Researcher: The target is S-protein homolog 7 from Arabidopsis thaliana: SKLFPKNQLYFRNSFNRNYDILTVHCKSDKDDLGIHTVARSYVYFFKFGDSIFGDTEIVCTLNHGVSATKYKVTFTAYKESRFVIRFGAIKIWEARDDGIYLTDEDHDAVKMYGW

The starting antibody Fv, numbered sequentially along each chain, is: VH: EVQLVESGGGLVQPGGSLRLSCAASGFTSDILFINWVRQAPGKGLEWVGEIFSLRRFITTHYAESVKGRFTISRDDSKNSLYLQMNSLKTEDTAVYYCARTDKDETDYRISQHGFDPWGQGTTVTVSS VL: DIVMTQTPLSLSVTPGQPASISCKSSQSLVLSDGNTYLNWVLQKPGQSPQRLIYEASNLASGVPDRFSGSGSGTDFTLKISRVEAEDVGVYYCMQTLGVPTFGQGTKLEIK

Structure prediction before any mutation:
């Protein structure tokens, strides 16, 4: 019965040859979502609504390796469109051995960042 | 109740191909996390590969022994998963099982309850 | 890959007596998230594998309480307090921290 479904971001640990734990830390301008660890093949996710001021942006830091700072990438995982109204975006970010991939409702997986 | 049923096994010559199916029922979740595991005659269990599916997001991983020869896919209806086996070798002879990675529905990232359920298995024989 | 080593590989037990199976991993299966990525699987004669224990010590639904699991790090144990005829089969430990791997299996038989 929900009229305006929330956005969802998914973060999957898709490491195949490593046993690395993926660490995900996401923030918006108002909220720090905390540090979450994700074991191989598992998923961390959360739901959120867009701001009434049209400026929702989620910035996330992903890291893995023998040291927490060895492989670390910070990027905008979600940014609200000012010109296109969509109900409930779903974005799936995937940590693979060779980089960070994004899949969404419109596009198959694309490598967005290296480690 | 979630159930898995494998089918498509049979006798095939080395170098041939065969496609196995894993029919899944009793699911209401958009997430499917299915593993293929095989057991050669008189031997133990060996993981073959996995498919994780959430809507259009699909990822697969494979054991090194089958990489490049086997492909896991999902049909459009979400009711069946397939294991396409190409360039078959005699060492691929085994009973093939599909098994679900179980998870707590309220905890998507910290619980792992092993594999449950397992299917009944389907036999593949690769012989001249 | 993480190597799983089971001992013994074969076990013959008088009904009513206890049984114990050891499983060692080539690296720790306990992570800083507090989870333990060790499972036990039973395959009865002529049947498919079935889940017995998950996260080292939690009994799966429908498993009798005469079964128990323990251990930490790289050393894990499955115990049956009183073996019954229905317990015959092959027991596997399995890790899911990395690419899933199984121990060699322990065949349990009744004397």
């Amino acid at each position: 019965s929900k009229l305006f479904p929330k956005n969802q971001l998914y973060f999957r640990n898709s490491f195949n040859r490593n046993y690395d734990i993926l660490t995900v830390h996401c923030k918006s301008d108002k909220d720090d979502l905390g540090i979450h660890t994700v074991a191989r093949s598992y998923v961390y996710f959360f739901k959120f609504g867009d701001s009434i001021f049209g400026d929702t942006e989620i910035v996330c830091t992903l890291n893995h390796g023998v040291s927490a700072t060895k492989y670390k990438v910070t990027f905008t995982a979600y940014k609200e469109s000012r010109f296109v109204i969509r109900f409930g975006a779903i974005k799936i970010w995937e940590a693979r051995d060779d980089g960070i991939y994004l899949t969404d409702e419109d596009h198959d997986a694309v490598k967005m960042y290296g480690w | 109740e979630v159930q898995l049923v494998e089918s498509g096994g049979g006798l095939v010559q080395p170098g041939g191909s065969l496609r196995l199916s894993c029919a899944a029922s009793g699911f209401t979740s958009d997430i499917l996390f299915i593993n293929w595991v095989r057991q050669a005659p008189g031997k133990g269990l060996e993981w073959v590969g996995e498919i994780f599916s959430l809507r259009r997001f699909i990822t697969t991983h494979y054991a090194e022994s089958v990489k490049g020869r086997f492909t896991i896919s999902r049909d459009d209806s979400k009711n069946s998963l397939y294991l396409q086996m190409n360039s078959l070798k005699t060492e691929d002879t085994a009973v093939y099982y599909c098994a679900r990675t179980d998870k707590d529905e309220t905890d998507y990232r910290i619980s792992q309850h092993g594999f449950d359920p397992w299917g009944q298995g389907t036999t593949v024989t690769v012989s001249s | 890959d993480i190597v799983m080593t089971q001992t013994p590989l074969s076990l013959s037990v008088t009904p009513g007596q206890p049984a114990s199976i050891s499983c060692k991993s080539s690296q720790s299966l306990v992570l800083s998230d507090g989870n333990t990525y060790l499972n036990w699987v039973l395959q009865k004669p002529g049947q498919s594998p079935q889940r017995l224990i998950y996260e080292a010590s939690n009994l799966a639904s429908g498993v009798p309480d005469r079964f128990s699991g323990s251990g930490s790090g790289t050393d894990f144990t499955l115990k049956i307090s009183r073996v019954e005829a229905e317990d015959v089969g092959v027991y596997y430990c399995m890790q899911t921290l990395g690419v899933p791997t199984f121990g060699q299996g322990t065949k349990l038989e009744i004397k």

How does it sit?

Modeller: All structures and binding effects here are computed predictions, so experiments might disagree. In heavy-chain CDR-H2, Leu54, Arg55 and Phe57 cover a patch including target Tyr10, Ile90 and Ile92. Heavy-chain Arg56 forms a salt bridge with target Asp108, and heavy-chain Glu50 with target Arg12 and Arg40. The light chain rests against target Tyr19, Ile21 and Tyr42.

Researcher: Could heavy-chain Asp107Glu, Arg109Glu and Gln112Asp give a tighter hold?

Modeller: No, a looser hold is predicted. In CDR-H3, Glu107 gains a backbone hydrogen bond with target Phe46, Glu109 meets target Tyr44, and Asp112 preserves the bond to target Tyr42. However, heavy-chain Arg56 loses its salt bridge, which may outweigh those gains.

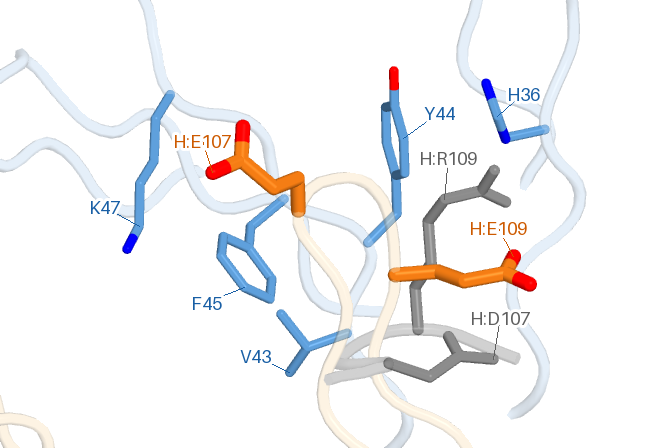
Heavy-chain Arg109Glu and Asp107Glu near target Tyr44 and Phe45, with old side chains gray, new ones orange and target residues blue. Only one of the repeated predictions is pictured each time, with dashes for its possible hydrogen bonds; the discussion ignores those that don't recur across predictions.

Researcher: Do heavy-chain Arg56Thr and Tyr108Ile with light-chain Asp33His improve binding, or are they a liability?

Modeller: They're a predicted liability. Ile108 bonds to the backbone of target Phe45, and His33 contacts target Ile35 and Thr37. But short, neutral Thr56 gives up arginine's contacts with the acidic target residues Glu105 and Asp108, a plausible cost.

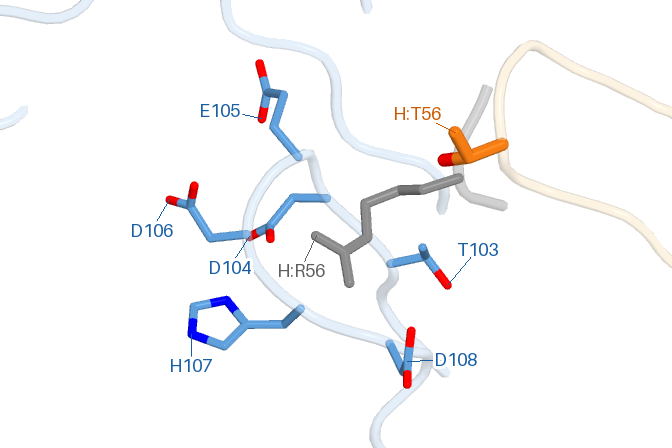
Heavy-chain Arg56Thr beside target Glu105 and Asp108.

Researcher: With heavy-chain Phe33Ser, Phe57Ser and Gln112Asn, is binding stronger or weaker?

Modeller: Stronger, as modelled, and this becomes the parent sequence. Ser57 keeps the ring's contacts with target Ile92 and Thr103 and adds hydrogen bonds to target Arg12 and Glu94. Ser33 lets go of target Ser41, while Asn112 still bonds to target Tyr42. A smaller residue may suit the partly charged surroundings of heavy-chain 57, though no edit is isolated.

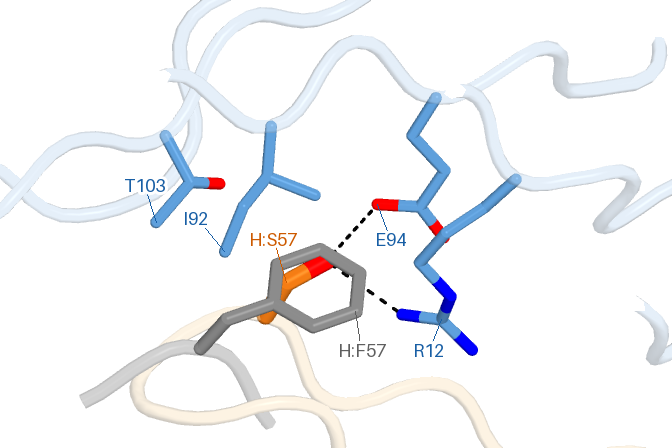
Heavy-chain Phe57Ser among target Arg12, Ile92, Glu94 and Thr103.

Researcher: Is heavy-chain Asn112Asp an upgrade or a downgrade?

Modeller: Neither; a sideways move is predicted. These similarly shaped side chains both touch and hydrogen-bond to target Tyr42, so the charge seems to matter little. The parent sequence stays.

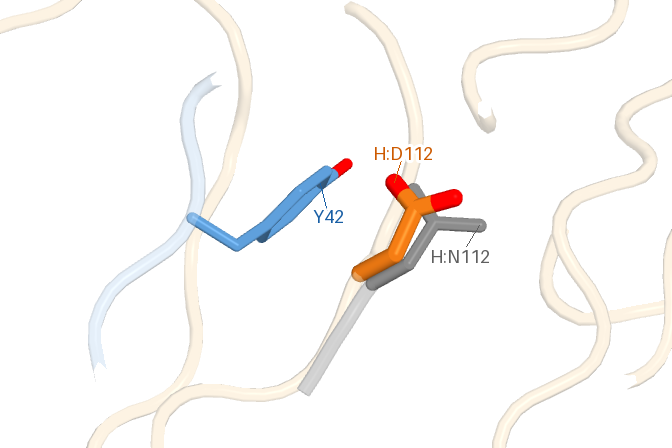
Heavy-chain Asn112Asp beside target Tyr42.

Researcher: Could heavy-chain Arg55Tyr, Arg109Glu and Asn112Asp tighten the hold?

Modeller: Yes, the predicted hold is slightly tighter, and all three carry forward. Tyr55 retains arginine's contacts with target Ile90 and Ile92, adding packing and a hydrogen bond with target Tyr10. An aromatic ring plausibly suits this largely nonpolar patch. Glu109 now leans on target Tyr42, while Asp112 stays against it without the hydrogen bond.

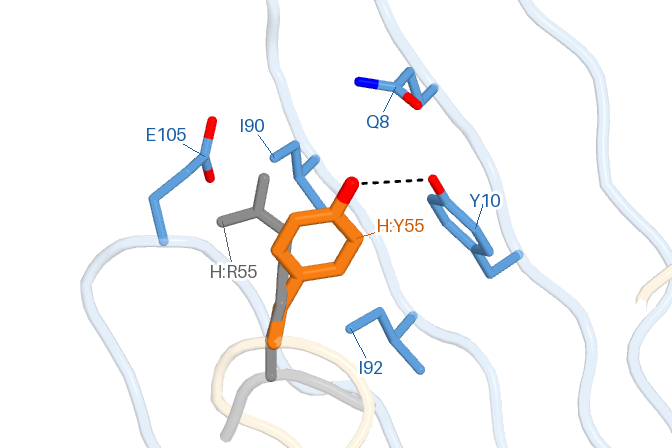
Heavy-chain Arg55Tyr near target Tyr10, Ile90 and Ile92.

Researcher: Do heavy-chain Ser57His, Asp107Phe and Asp112Leu improve binding, or are they a liability?

Modeller: Neither; they're neutral in the prediction. His57 hydrogen-bonds to target Arg12 instead of Glu94, Phe107 gains target Phe46 and Lys47, and Leu112 remains on target Tyr42. Heavy-chain Glu50 loses its salt bridge to target Arg40, so gains and losses may cancel.

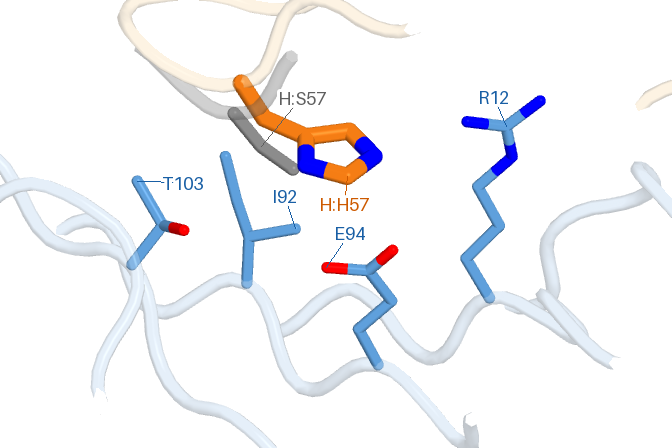
Heavy-chain Ser57His near target Arg12 and Glu94.

Researcher: Is heavy-chain Tyr108Thr an upgrade or a downgrade?

Modeller: Neither; computed binding moves sideways. Threonine keeps both the packing against target Tyr44 and the backbone hydrogen bond with target Phe45, suggesting that the ring is dispensable.

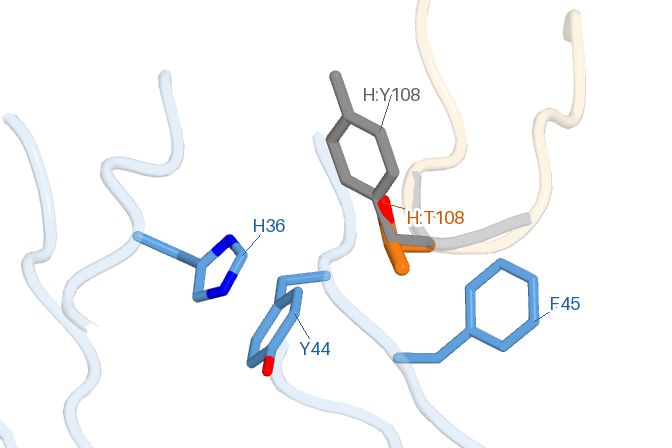
Heavy-chain Tyr108Thr beside target Tyr44 and Phe45.

Researcher: Could heavy-chain Arg56Ser, Thr106Ile and Ser111Tyr give a tighter hold?

Modeller: No, a far looser hold is expected. Ser56 bonds to the backbone of target Asp104 but forfeits the salt bridge and the packing against target Glu105 and His107. Neither Ile106 nor Tyr111 makes lasting contact, whereas Ser111 rests on target Tyr42 in the parent sequence. Both loops may contribute to the drop.

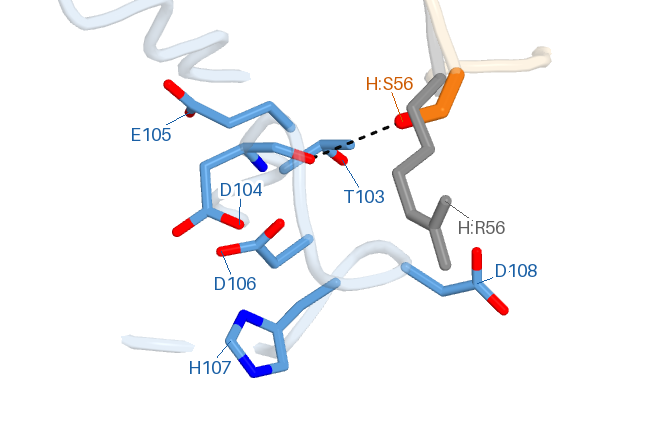
Heavy-chain Arg56Ser near target Asp104, Glu105 and Asp108.

Researcher: Are heavy-chain Tyr55Met, Asp107Met and Tyr108Met an improvement or a liability?

Modeller: Neither; the predicted effect is neutral. Met55 covers the same patch as tyrosine without its hydrogen bond, so nonpolar packing may be what counts. Met107 still only grazes target Phe45, and Met108 keeps the existing contacts while adding target His36.

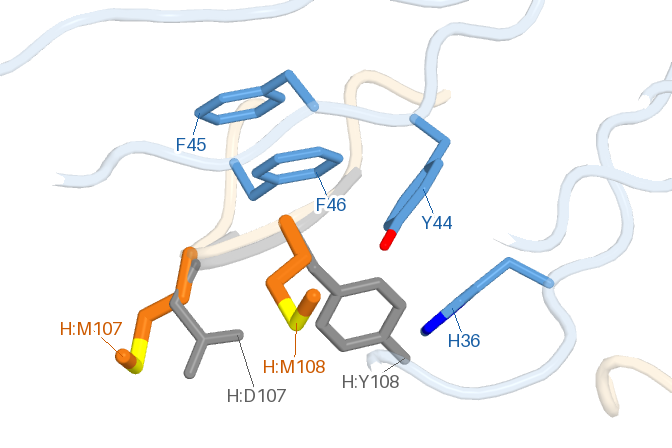
Heavy-chain Tyr108Met and Asp107Met near target His36, Tyr44 and Phe45.

Researcher: Pick the word for heavy-chain Arg56Ser and Glu109Arg with light-chain Leu31Phe: stronger or weaker?

Modeller: Weaker, by a large predicted margin. Phe31 spreads from target Ile21 onto Thr37, Val38 and Ala39, while Arg109 leaves target Tyr42. Ser56 bonds along the backbone of the target's acidic loop, but that apparently cannot replace arginine's charge pairing.

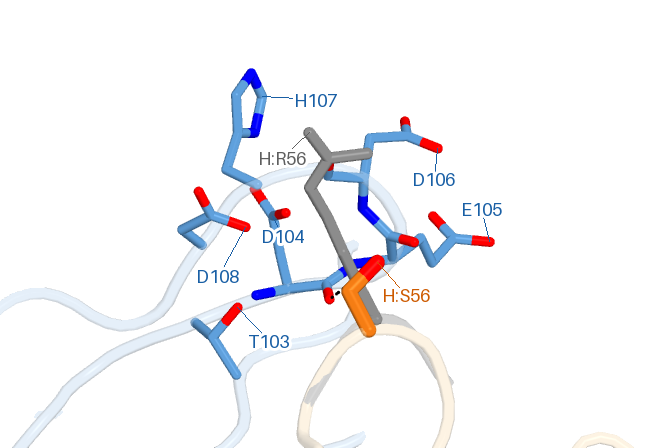
Heavy-chain Arg56Ser alongside target Asp104, Glu105, Asp106 and Asp108.

Researcher: Is the candidate with heavy-chain Ser57Ala, Asp107Glu and Tyr108Thr an upgrade or a downgrade?

Modeller: Neither; it's modelled as a sideways move. Ala57 drops the hydrogen bond to target Glu94 but stays against target Ile92 and Thr103. Glu107 remains marginal to the interface, and Thr108 preserves tyrosine's contacts.

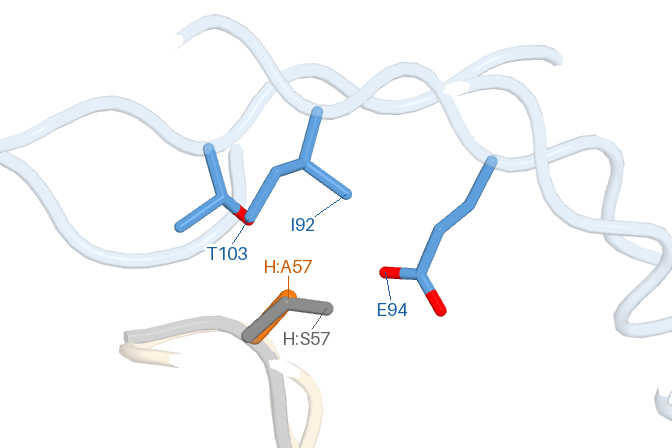
Heavy-chain Ser57Ala near target Ile92, Glu94 and Thr103.

Researcher: Could heavy-chain Ser57Thr and Thr59Gln with light-chain Gly98Tyr tighten the hold?

Modeller: No, the predicted hold loosens. Gln59 bonds to target Arg96, and Tyr98 reaches target Tyr19 and Ile21. However, both heavy-chain positions lose their hydrogen bonds to target Glu94, and 59 also loses its bond to target Arg12. Larger side chains may disturb this polar network.

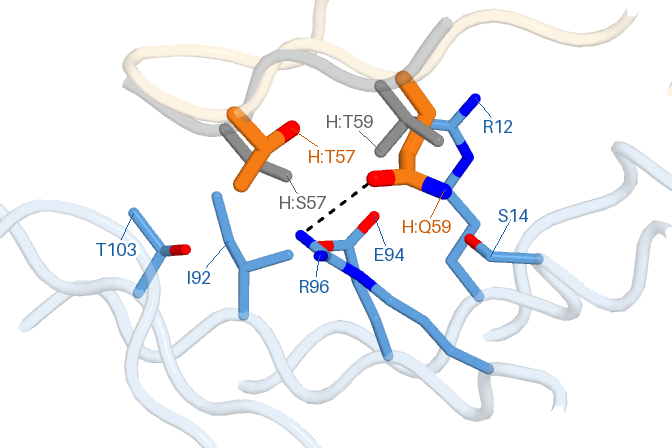
Heavy-chain Thr59Gln and Ser57Thr near target Arg12, Glu94 and Arg96.

Researcher: Does light-chain Leu97Tyr improve binding, or is it a liability?

Modeller: Neither; it's computed to be neutral. Leucine merely brushes target Tyr19 and Arg40, and tyrosine does likewise with target Ile21 and Arg40, so this CDR-L3 position seems peripheral.

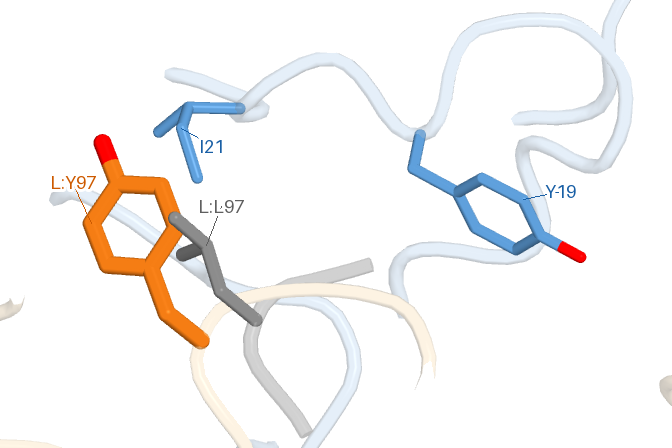
Light-chain Leu97Tyr near target Tyr19 and Ile21.

Researcher: With light-chain Asn35Leu, is binding stronger or weaker?

Modeller: Slightly weaker, by prediction. Either residue only skims target Tyr42. The cost may be indirect, since heavy-chain Tyr108 loses target Tyr44 and Phe45, and heavy-chain Glu109 loses target Tyr42.

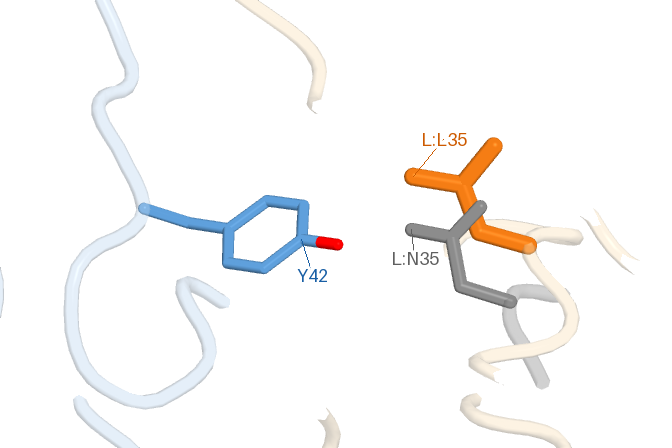
Light-chain Asn35Leu near target Tyr42.

Researcher: Are heavy-chain Tyr55Gly, Tyr108Thr and Asp112His an upgrade or a downgrade?

Modeller: A predicted downgrade. Gly55, lacking a side chain, abandons target Tyr10, Ile90 and Ile92. Thr108 keeps its backbone bond but loses target Tyr44, and His112 stays on target Tyr42. Uncovering the nonpolar patch is the likeliest cause, though it isn't isolated.

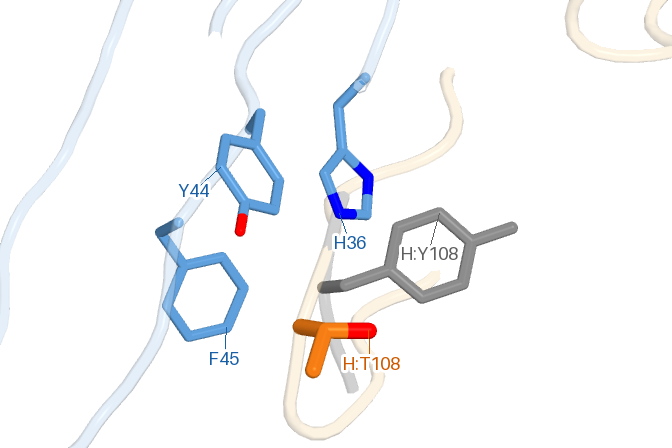
Heavy-chain Tyr108Thr near target His36, Tyr44 and Phe45.

Researcher: Could heavy-chain Thr106Gly and Glu109Arg with light-chain Leu59Arg give a tighter hold?

Modeller: No, the modelled hold stays similar. Heavy-chain 106 hardly meets the target either way, and light-chain 59 has no lasting contact. Arg109 again leaves target Tyr42, here without evident cost, which points toward Arg56Ser in the earlier candidate containing both.

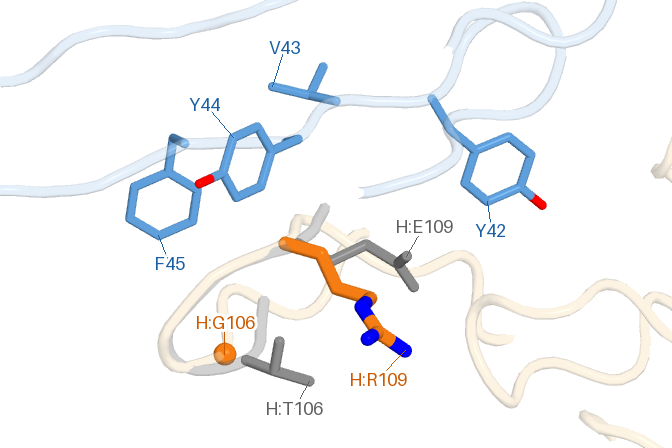
Heavy-chain Glu109Arg and Thr106Gly near target Tyr42 and Phe45.

Researcher: Does heavy-chain Ser57Ala alone improve binding, or is it a liability?

Modeller: It improves predicted binding and is kept. Alanine retains target Ile92 and Thr103 while losing the bond to target Glu94, and light-chain Gly98 gains a backbone hydrogen bond to target Arg40. Perhaps serine's bond doesn't repay the cost of taking its hydroxyl out of water. The contacts don't clearly explain why the earlier combination containing this edit is neutral.

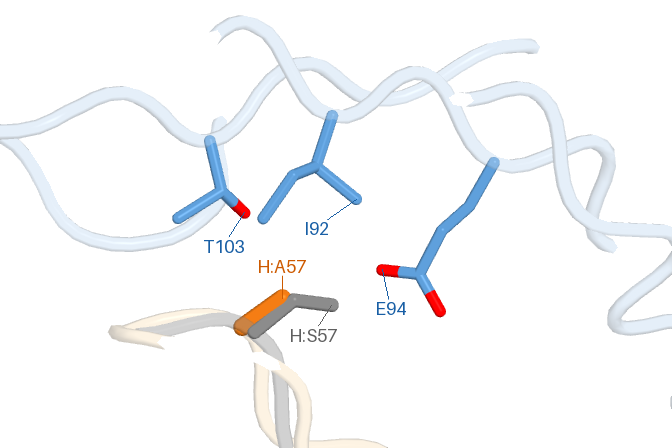
Heavy-chain Ser57Ala beside target Ile92, Glu94 and Thr103.

Researcher: Which design is best overall?

Modeller: That candidate, with a confidently modelled interface and far better predicted binding than the start. It carries heavy-chain Phe33Ser, Arg55Tyr, Phe57Ala, Arg109Glu and Gln112Asp: VH: EVQLVESGGGLVQPGGSLRLSCAASGFTSDILSINWVRQAPGKGLEWVGEIFSLYRAITTHYAESVKGRFTISRDDSKNSLYLQMNSLKTEDTAVYYCARTDKDETDYEISDHGFDPWGQGTTVTVSS VL: DIVMTQTPLSLSVTPGQPASISCKSSQSLVLSDGNTYLNWVLQKPGQSPQRLIYEASNLASGVPDRFSGSGSGTDFTLKISRVEAEDVGVYYCMQTLGVPTFGQGTKLEIK

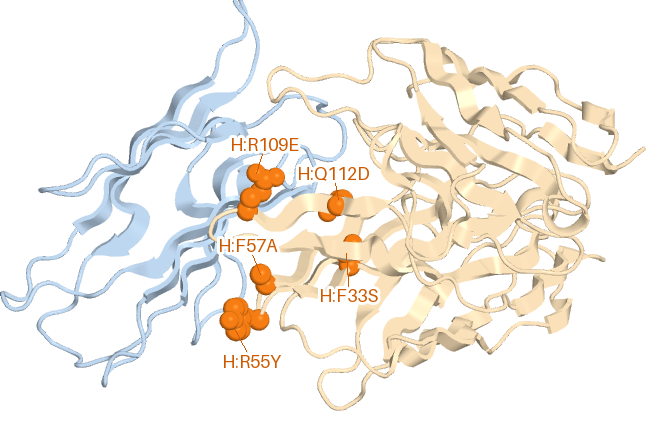
The final complex, with the target pale blue, the binder pale orange and side chains that differ from the start as orange spheres.

Researcher: What does this target want from a binder?

Modeller: The predictions favor a heavy-chain CDR-H2 with tyrosine or methionine at 55 over target Tyr10, Ile90 and Ile92, arginine at 56 against target Asp108, and small, nonpolar alanine at 57. Heavy-chain Thr59 and Glu50 supply polar partners for target Glu94 and Arg12.

Heavy-chain 108 and 110 pair backbone to backbone with target Phe45 and Val43, and 108 accepts tyrosine, threonine or methionine. Heavy-chain Ser111 and Asp112 lie against target Tyr42, while the unchanged light chain covers target Tyr19 and Ile21.

The predictions argue against replacing heavy-chain Arg56, stripping heavy-chain 55 to glycine, or enlarging heavy-chain 57 and 59 together, although each warning rests on combined edits. In those candidates, extra contacts elsewhere don't make up the loss.